Q: The site is mostly loops, with an aromatic ring, a proline and a pair of cysteines among polar side chains and backbone groups. How does a helical binder cover the greasy parts while satisfying the polar ones? The target is a TRASH transcription regulator C-terminal prokaryotic domain-containing protein from Pseudobdellovibrionaceae, and the starting design is a 94-residue minibinder.

Target: MKLLIMIITTFLLSAVSQAANWKIVPNKEVCMVNETHFARPQIAVPVDGKIYYGCCDNCKKTLSENASARMAKDALTGKSLDKARAVIAANPAGHVLYFESKRNFEQFMKRPDQNKN

Starting design: DPEYEEERFSERIAALFYYYYAELLKLLRELQRAIRKAKGSPKREELLDAFHGFKKQVKIFANMYENGEYKDPKALEADYEHIRENIRQVLRRV

Predicted structure:
């Protein structure tokens, strides 16, 4: 009885801490101009040997012509990164975060108040 | 008949868009009501963040329609179903 109660309590606390809902998504499912996730492939935009993704013809033009539209900041470290090489996380509401690596995403998920920023 | 086929898709896309958009607005209102009921709960802040994200997605959906970016009813439906299902999933947890 005591062991079962401890196991249930620990499992419930772990479930609450996993409620952040951020998950790594394929880069091709992200509109990199509107900064949102859709569950379908976006339009591939090749630029200088790299592939970016946009949801519309204007997004294609923006990614092709504007170097700043192709850059993001790592949500953990604040360092600039290229969206074509990013690890991208999304939540169910379509918010996106960019990371230089999967390890940075995993460290971000371990922070107190991980969804404040 | 590419001109005829394009006109036919345009009319179909318009009819579907207005139906889908109205349904998404109903779901956003349901979520807004759930947020009001969550007063004083830590869940309320999570629901507010989700609501703002869904509002953004619905705005992008509407802007894409208004800018003529939906040339195929299947892409319109896929984006609608994605947003709808995600809102409904959040609502089922309240």
């Amino acid at each position: 009885m005591k062991l079962l109660i401890m196991i249930i309590t620990t499992f419930l606390l772990s479930a609450v801490s996993q409620a952040a809902n951020w998950k790594i998504v394929p880069n091709k499912e992200v509109c990199m101009v509107n900064e949102t996730h859709f569950a379908r492939p976006q339009i591939a935009v090749p630029v200088d040997g790299k592939i970016y993704y946009g949801c519309c013809d204007n997004c294609k033009k923006t990614l092709s012509e504007n170097a700043s539209a192709r850059m993001a900041k790592d949500a953990l470290t604040g360092k600039s990164l290229d969206k074509a090489r990013a690890v991208i996380a999304a939540n169910p509401a379509g918010h996106v975060l960019y990371f230089e690596s999967k390890r940075n995403f995993e460290q971000f998920m371990k922070r107190p108040d991980q969804n404040k920023n | 008949d590419p001109e005829y086929e394009e006109e036919r898709f345009s009319e179909r896309i318009a009819a579907l868009f207005y139906y889908y958009y109205a349904e998404l607005l109903k779901l956003l209102r349901e979520l807004q009501r759930a947020i009001r009921k969550a007063k004083g709960s830590p869940k309320r802040e999570e629901l507010l963040d989700a609501f703002h994200g869904f509002k953004k997605q619905v705005k992008i959906f509407a802007n894409m329609y208004e800018n003529g970016e939906y040339k195929d009813p299947k892409a319109l439906e896929a984006d609608y179903e994605h947003i709808r299902e995600n809102i409904r999933q959040v609502l089922r947890r309240v």

A: Every structure and outcome here is a computed prediction, untested by experiment. At the start, the binder's second and third helices lie across the target's Asn34 to Arg40 loop and its Pro92 and Ala93, with further contacts at target Cys55 and Cys56. Each round changes the binder and is compared with the running best.

Q: What does F54M/M64Q/A75G/D79E do?

A: The modelled interface deteriorates sharply, and the binder has no reliable placement. Before, Phe54 rests on target Pro92 and Ala93, Met64 on Cys55, and Ala75 on Arg40, while Asp79 touches target Phe38 and forms a salt bridge with Arg40. Lost nonpolar surface, a helix-loosening glycine or a longer acid could each contribute. The start remains the running best.

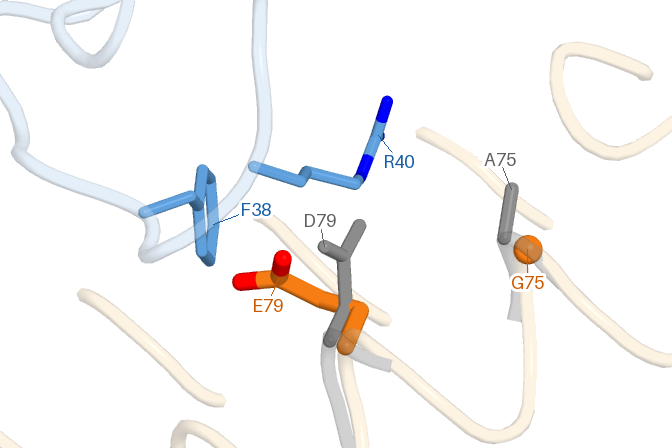
D79E and A75G near target Phe38 and Arg40, with the variant laid onto the earlier pose, old side chains gray, new ones orange and target residues blue. Throughout, dashed lines are the polar contacts of just the one model drawn; the text counts only contacts that most of the models share.

Q: And A50L?

A: A large predicted gain, and it is carried forward. Ala50, in the second helix, only grazes target Ala93, whereas leucine reaches Pro92. Covering more of that nonpolar ring, which binder Phe54 also touches, probably explains the benefit.

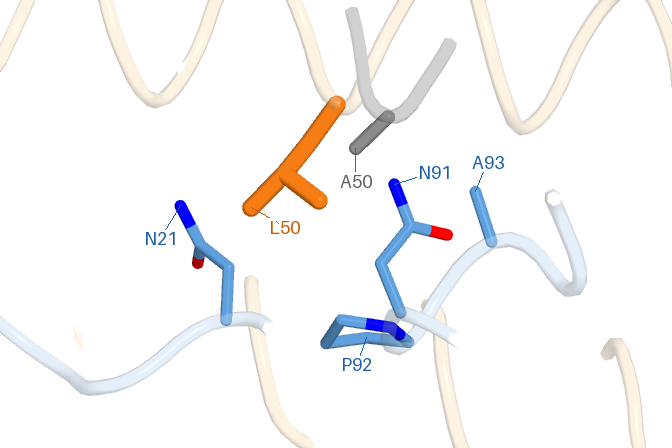
A50L with target Asn21, Asn91, Pro92 and Ala93.

Q: What about E69D?

A: Predicted binding is stronger, so Asp69 joins the running best. In the loop between the second and third helices, either acid lies against target Cys56. The shorter one may fit more easily, but the contacts show no difference.

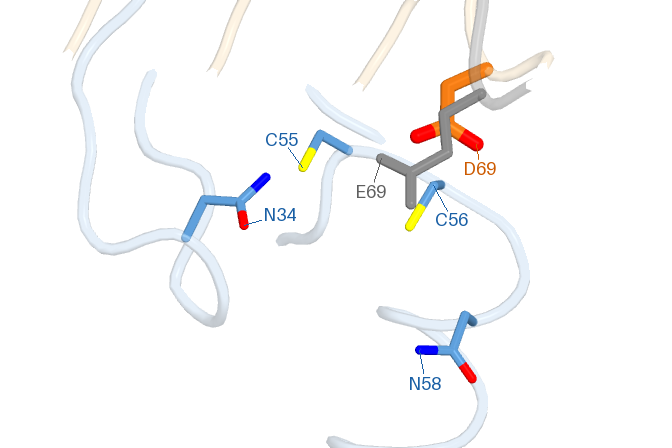
E69D with target Asn34, Cys55, Cys56 and Asn58.

Q: How does M64A/H82F/I83L/R93Q fare?

A: It brings a large predicted loss and is dropped, with no dependable pose to inspect. In the running best, Met64, His82 and Ile83 all touch target Phe38. His82 also hydrogen-bonds to the backbone of target His37, which a phenylalanine side chain cannot do, and Arg93 bonds to target Asn21. No single change can be blamed.

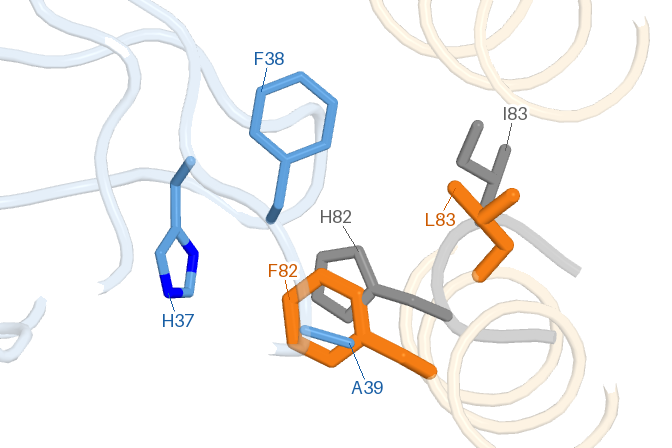
H82F and I83L with target His37, Phe38 and Ala39.

Q: What comes of E45L/Q57Y/H82T/I87L?

A: Predicted binding is about the same, and the set is not kept. Tyr57 spreads over target Thr36, Phe38, Ala93 and Gly94, retaining glutamine's hydrogen bond to the His37 backbone but not the one to Thr36. Thr82 only brushes target Ala39, and neither new leucine makes lasting contact. Binder Ile60 also leaves Thr36 and Ile83 leaves Phe38, so gains and losses may cancel.

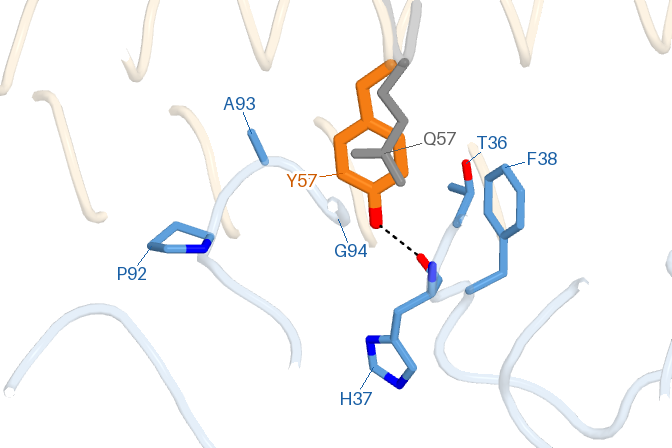
Q57Y with target Thr36, His37, Phe38, Pro92, Ala93 and Gly94.

Q: And S41T/K56R/A75H/H82T?

A: The modelled interface improves, and all four are carried forward. Lys56 has by now lost its starting hydrogen bonds to the backbone of target Asn34 and Glu35; arginine, with its longer reach and multiple donors, restores them. Thr82 stays against target Phe38, but bonds to the backbone of Ala39 instead of His37. His75 takes over alanine's contact with target Arg40, which binder Ala78 now touches too, while Met64 slips off Phe38. Loop position 41 stays out of contact. The new backbone bonds may help, though no change is tested alone.

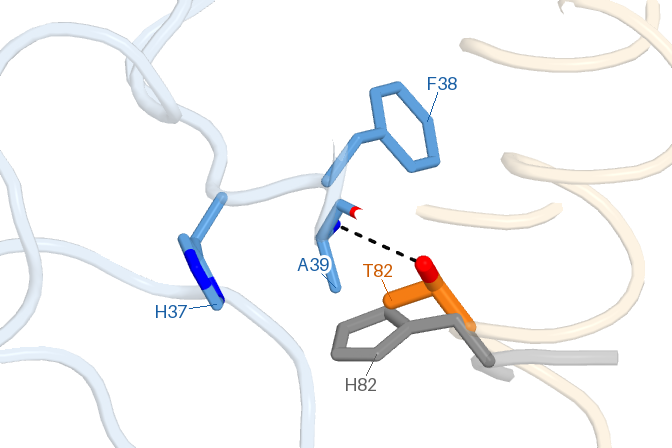
H82T with target His37, Phe38 and Ala39.

Q: Does D49E matter?

A: Predicted binding holds level, so Asp49 stays. Neither acid makes lasting contact from this spot in the second helix.

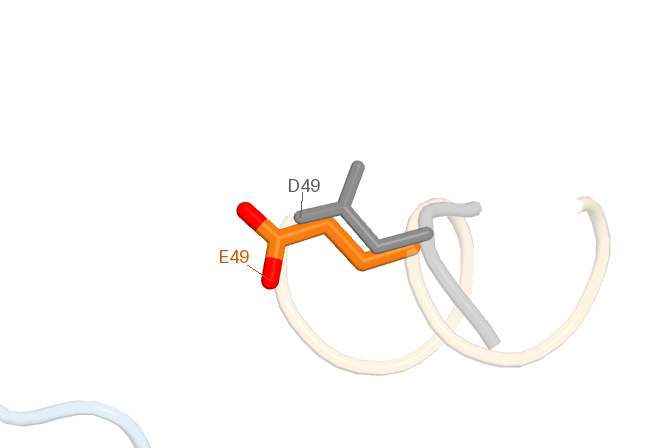
D49E, with no target residue near enough to draw.

Q: What about F51Y?

A: The modelled interface is essentially unchanged, and Phe51 remains. Although it neighbours Leu50, the ring does not engage the target, with or without a hydroxyl.

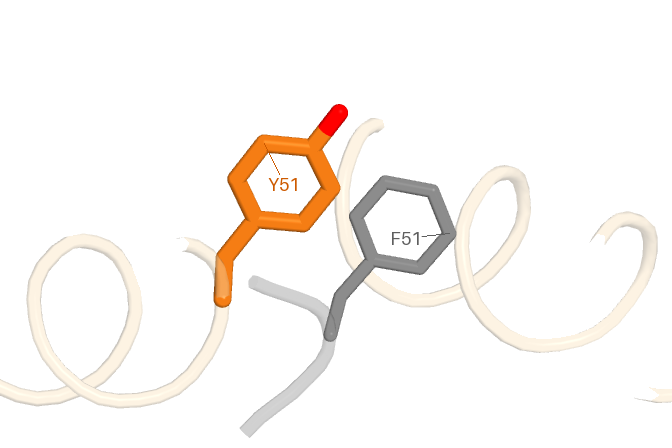
F51Y, with no target residue in range.

Q: How does L50E/G53A/A78Q/D79E turn out?

A: Predicted binding is much weaker, with no trustworthy pose, and the set is discarded. A charge replaces the leucine covering target Pro92, a methyl is added close to Ala93, and two residues facing Arg40 grow longer. Losing Leu50 is a plausible cause, given its earlier benefit. D79E has now appeared in two large losses, but never alone.

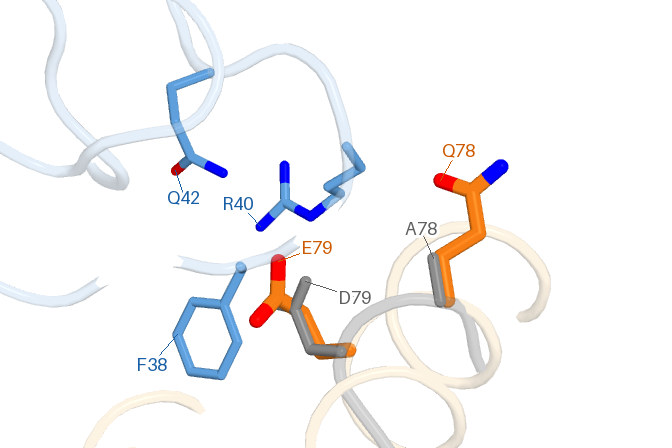
D79E and A78Q near target Phe38, Arg40 and Gln42, with the variant laid onto the earlier pose.

Q: And K59R?

A: There is no real predicted gain or loss, and Lys59 stays. Unlike arginine at 56, one turn back along the helix, Arg59 finds no steady partner on the target, and neither does the lysine.

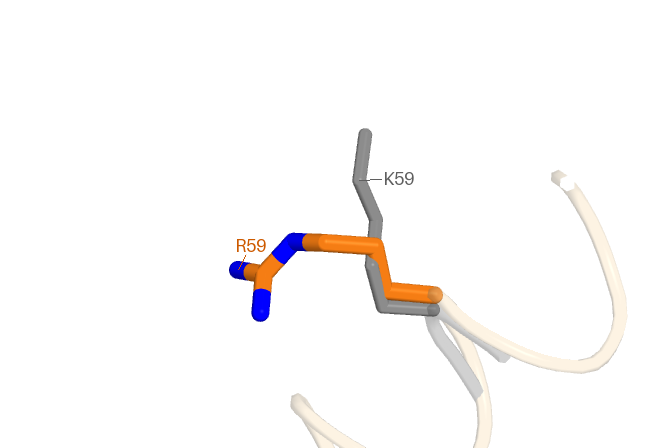
K59R, with no target residue close enough to show.

Q: What happens with R56K/M64A/D69E/H75A?

A: The modelled interface deteriorates badly, the pose becomes uncertain, and nothing is kept. Three changes undo adopted residues that contact target Asn34 and Glu35, Cys56, and Arg40. The fourth cuts back the methionine lying on target Cys55. M64A also features in an earlier large loss, which suggests, without proving, that the long nonpolar side chain matters.

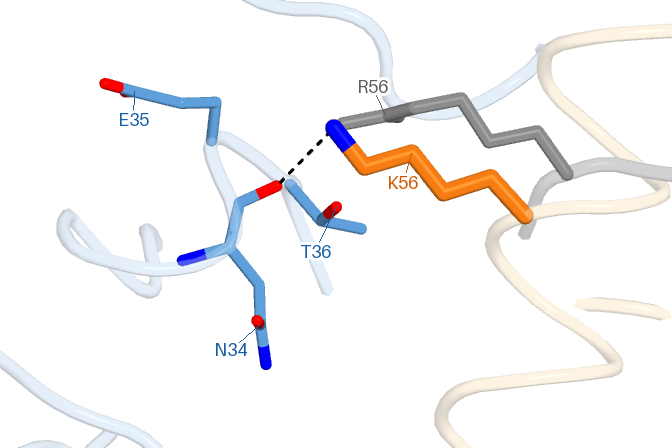
R56K with target Asn34, Glu35 and Thr36.

Q: What does A78I do?

A: Predicted binding hardly moves, so Ala78 remains in the third helix. Isoleucine touches target Arg40 as alanine does, while binder Ile60 loses contact with Phe38. The extra bulk seems to be tolerated without reward.

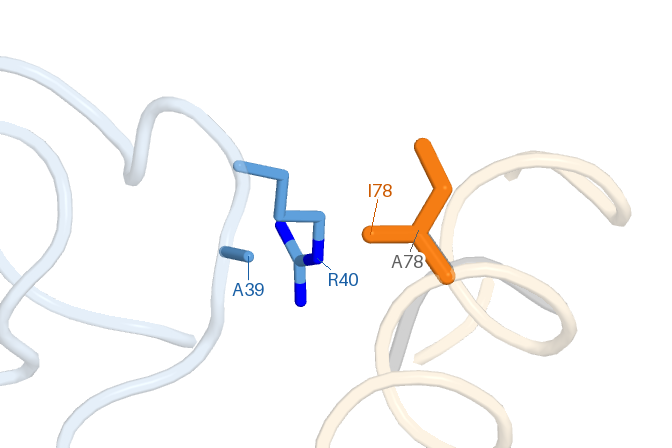
A78I with target Ala39 and Arg40.

Q: And A15R?

A: It leaves the modelled interface much as it is and is not adopted. Neither residue engages the target from this position in the first helix.

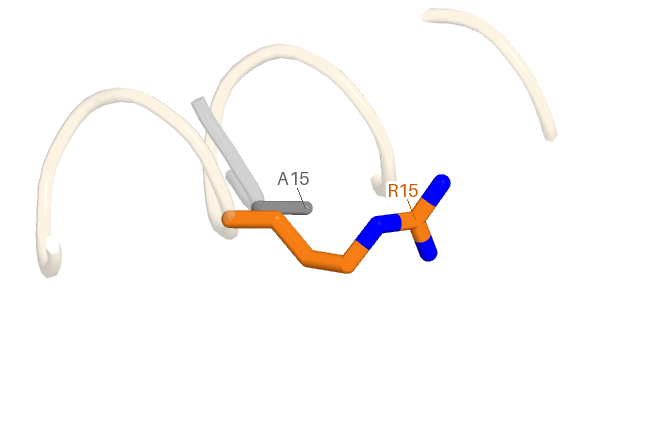
A15R, with no target residue nearby to draw.

Q: What about G53L?

A: A large predicted loss, so Gly53 stays. Glycine just skims target Ala93, while leucine presses against Ala93 and His95, and binder Gln57 gains a bond to the Ala93 backbone. However, Leu50 leaves target Pro92, Arg56 loses its bond to Asn34, and Gln57 loses its bond to Thr36. The bulky side chain apparently wedges the second helix out of position.

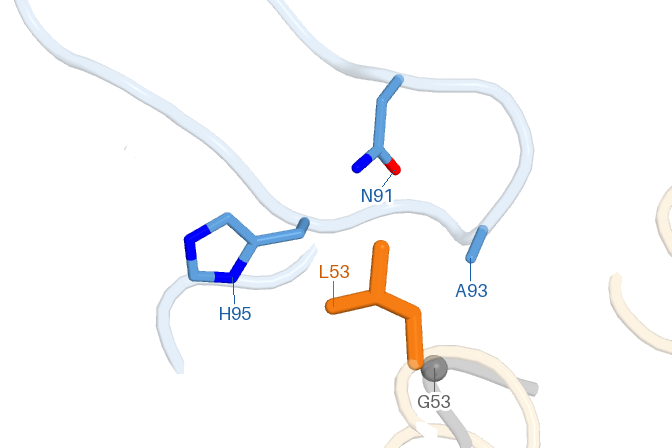
G53L with target Asn91, Ala93 and His95.

Q: How does R36K fare?

A: Predicted binding is about equal, and the binder keeps Arg36. The swap preserves the charge at a first-helix position with no lasting target contact either way.

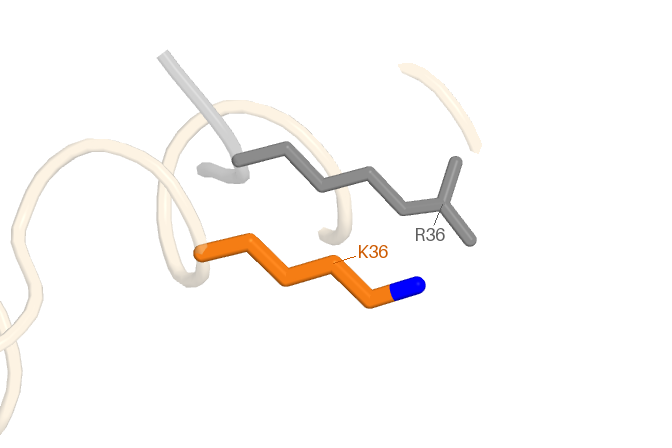
R36K, with no target residue within drawing range.

Q: And F54H/Q57E/D69N/N86Q?

A: Predicted binding is far weaker, no pose is reliable, and the set is dropped. Histidine makes the ring over target Pro92 and Ala93 more polar. Glutamate lacks the amide donor of Gln57, which bonds to target Thr36 and the His37 backbone. Asn69 removes the charge beside Cys56, and Gln86 lengthens a side chain that bonds to the Pro92 backbone. These similar shapes carry different chemistry or reach, but their effects cannot be separated.

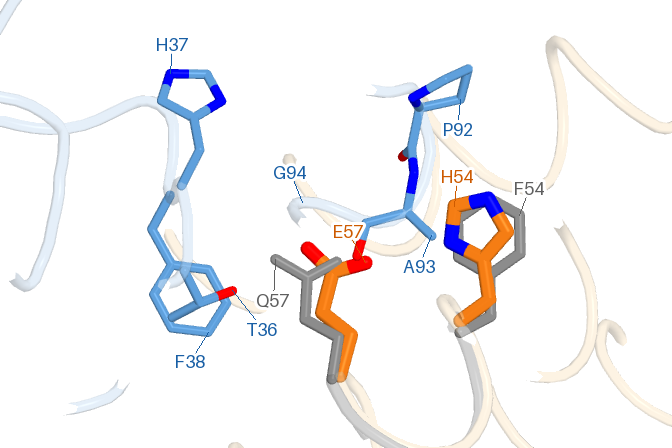
Q57E and F54H near target Thr36, His37, Phe38, Pro92, Ala93 and Gly94, with the variant laid onto the earlier pose.

Q: What comes of G53L/Q57V/T82I/R93Q?

A: The modelled interface deteriorates greatly, and the running best stands. Leu53 again meets target Ala93 and His95. Val57 gives up glutamine's hydrogen bonds, Ile82 touches target Phe38, Ala39 and Arg40 without threonine's backbone bond, and Gln93 does not hold Asn21. Binder Arg56 also loses its bond to Asn34, and Ile60 leaves Thr36 and Phe38. G53L causes a large loss alone, so it could be enough here.

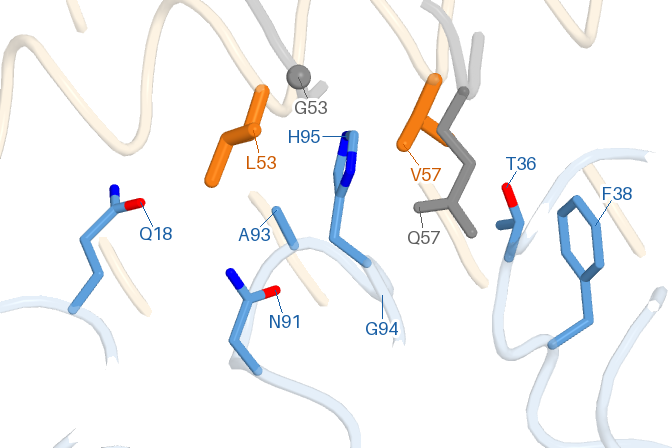
Q57V and G53L with target Gln18, Thr36, Phe38, Asn91, Ala93, Gly94 and His95.

Q: And E46I?

A: Predicted binding shows little difference, so Glu46 stays. It only grazes target Asn21, and isoleucine only grazes Val16, suggesting that this part of the second helix contributes little.

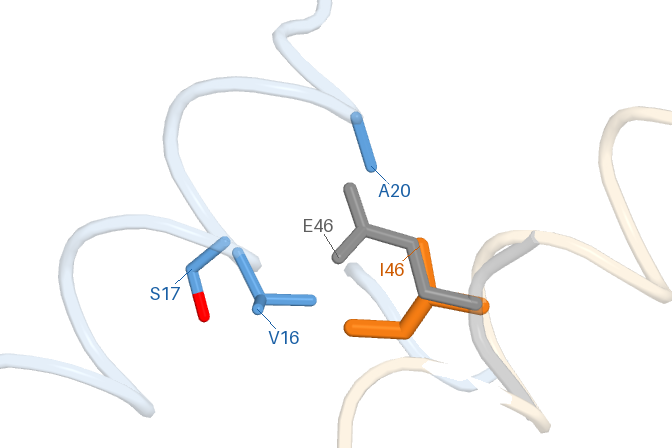
E46I with target Val16, Ser17 and Ala20, the old binder laid onto the new pose.

Q: Which design is best overall?

A: The one from round six, carrying S41T/A50L/K56R/E69D/A75H/H82T. Its predicted binding is much stronger than the start's, and its interface is modelled with confidence.

Final design: DPEYEEERFSERIAALFYYYYAELLKLLRELQRAIRKAKGTPKREELLDLFHGFKRQVKIFANMYENGDYKDPKHLEADYETIRENIRQVLRRV

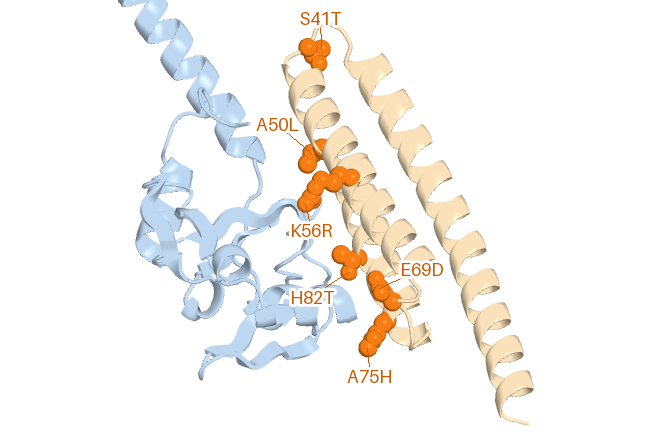
The final complex, with the target pale blue, the binder pale orange and side chains that differ from the start as orange spheres.

Q: What does this target want from a binder?

A: The predictions favor nonpolar cover edged with hydrogen bonds. Binder Leu50 and Phe54 cover target Pro92, Ile60 and Ile83 meet Phe38, and Met64 lies on Cys55. Around them, Arg56, Gln57, Thr82 and Asn86 bond to the target's loop backbone, and Arg93 reaches Asn21. Asp79 pairs with target Arg40, flanked by His75 and Ala78.

The clearest preferences come from single changes: leucine over alanine at 50, aspartate over glutamate at 69, and glycine over leucine at 53. The rest depend mainly on contacts and grouped changes. The predictions argue against bulk at 53 and against altering several contacts around Phe38, Arg40 or Pro92 at once, and they show little return from changing positions that do not engage the target.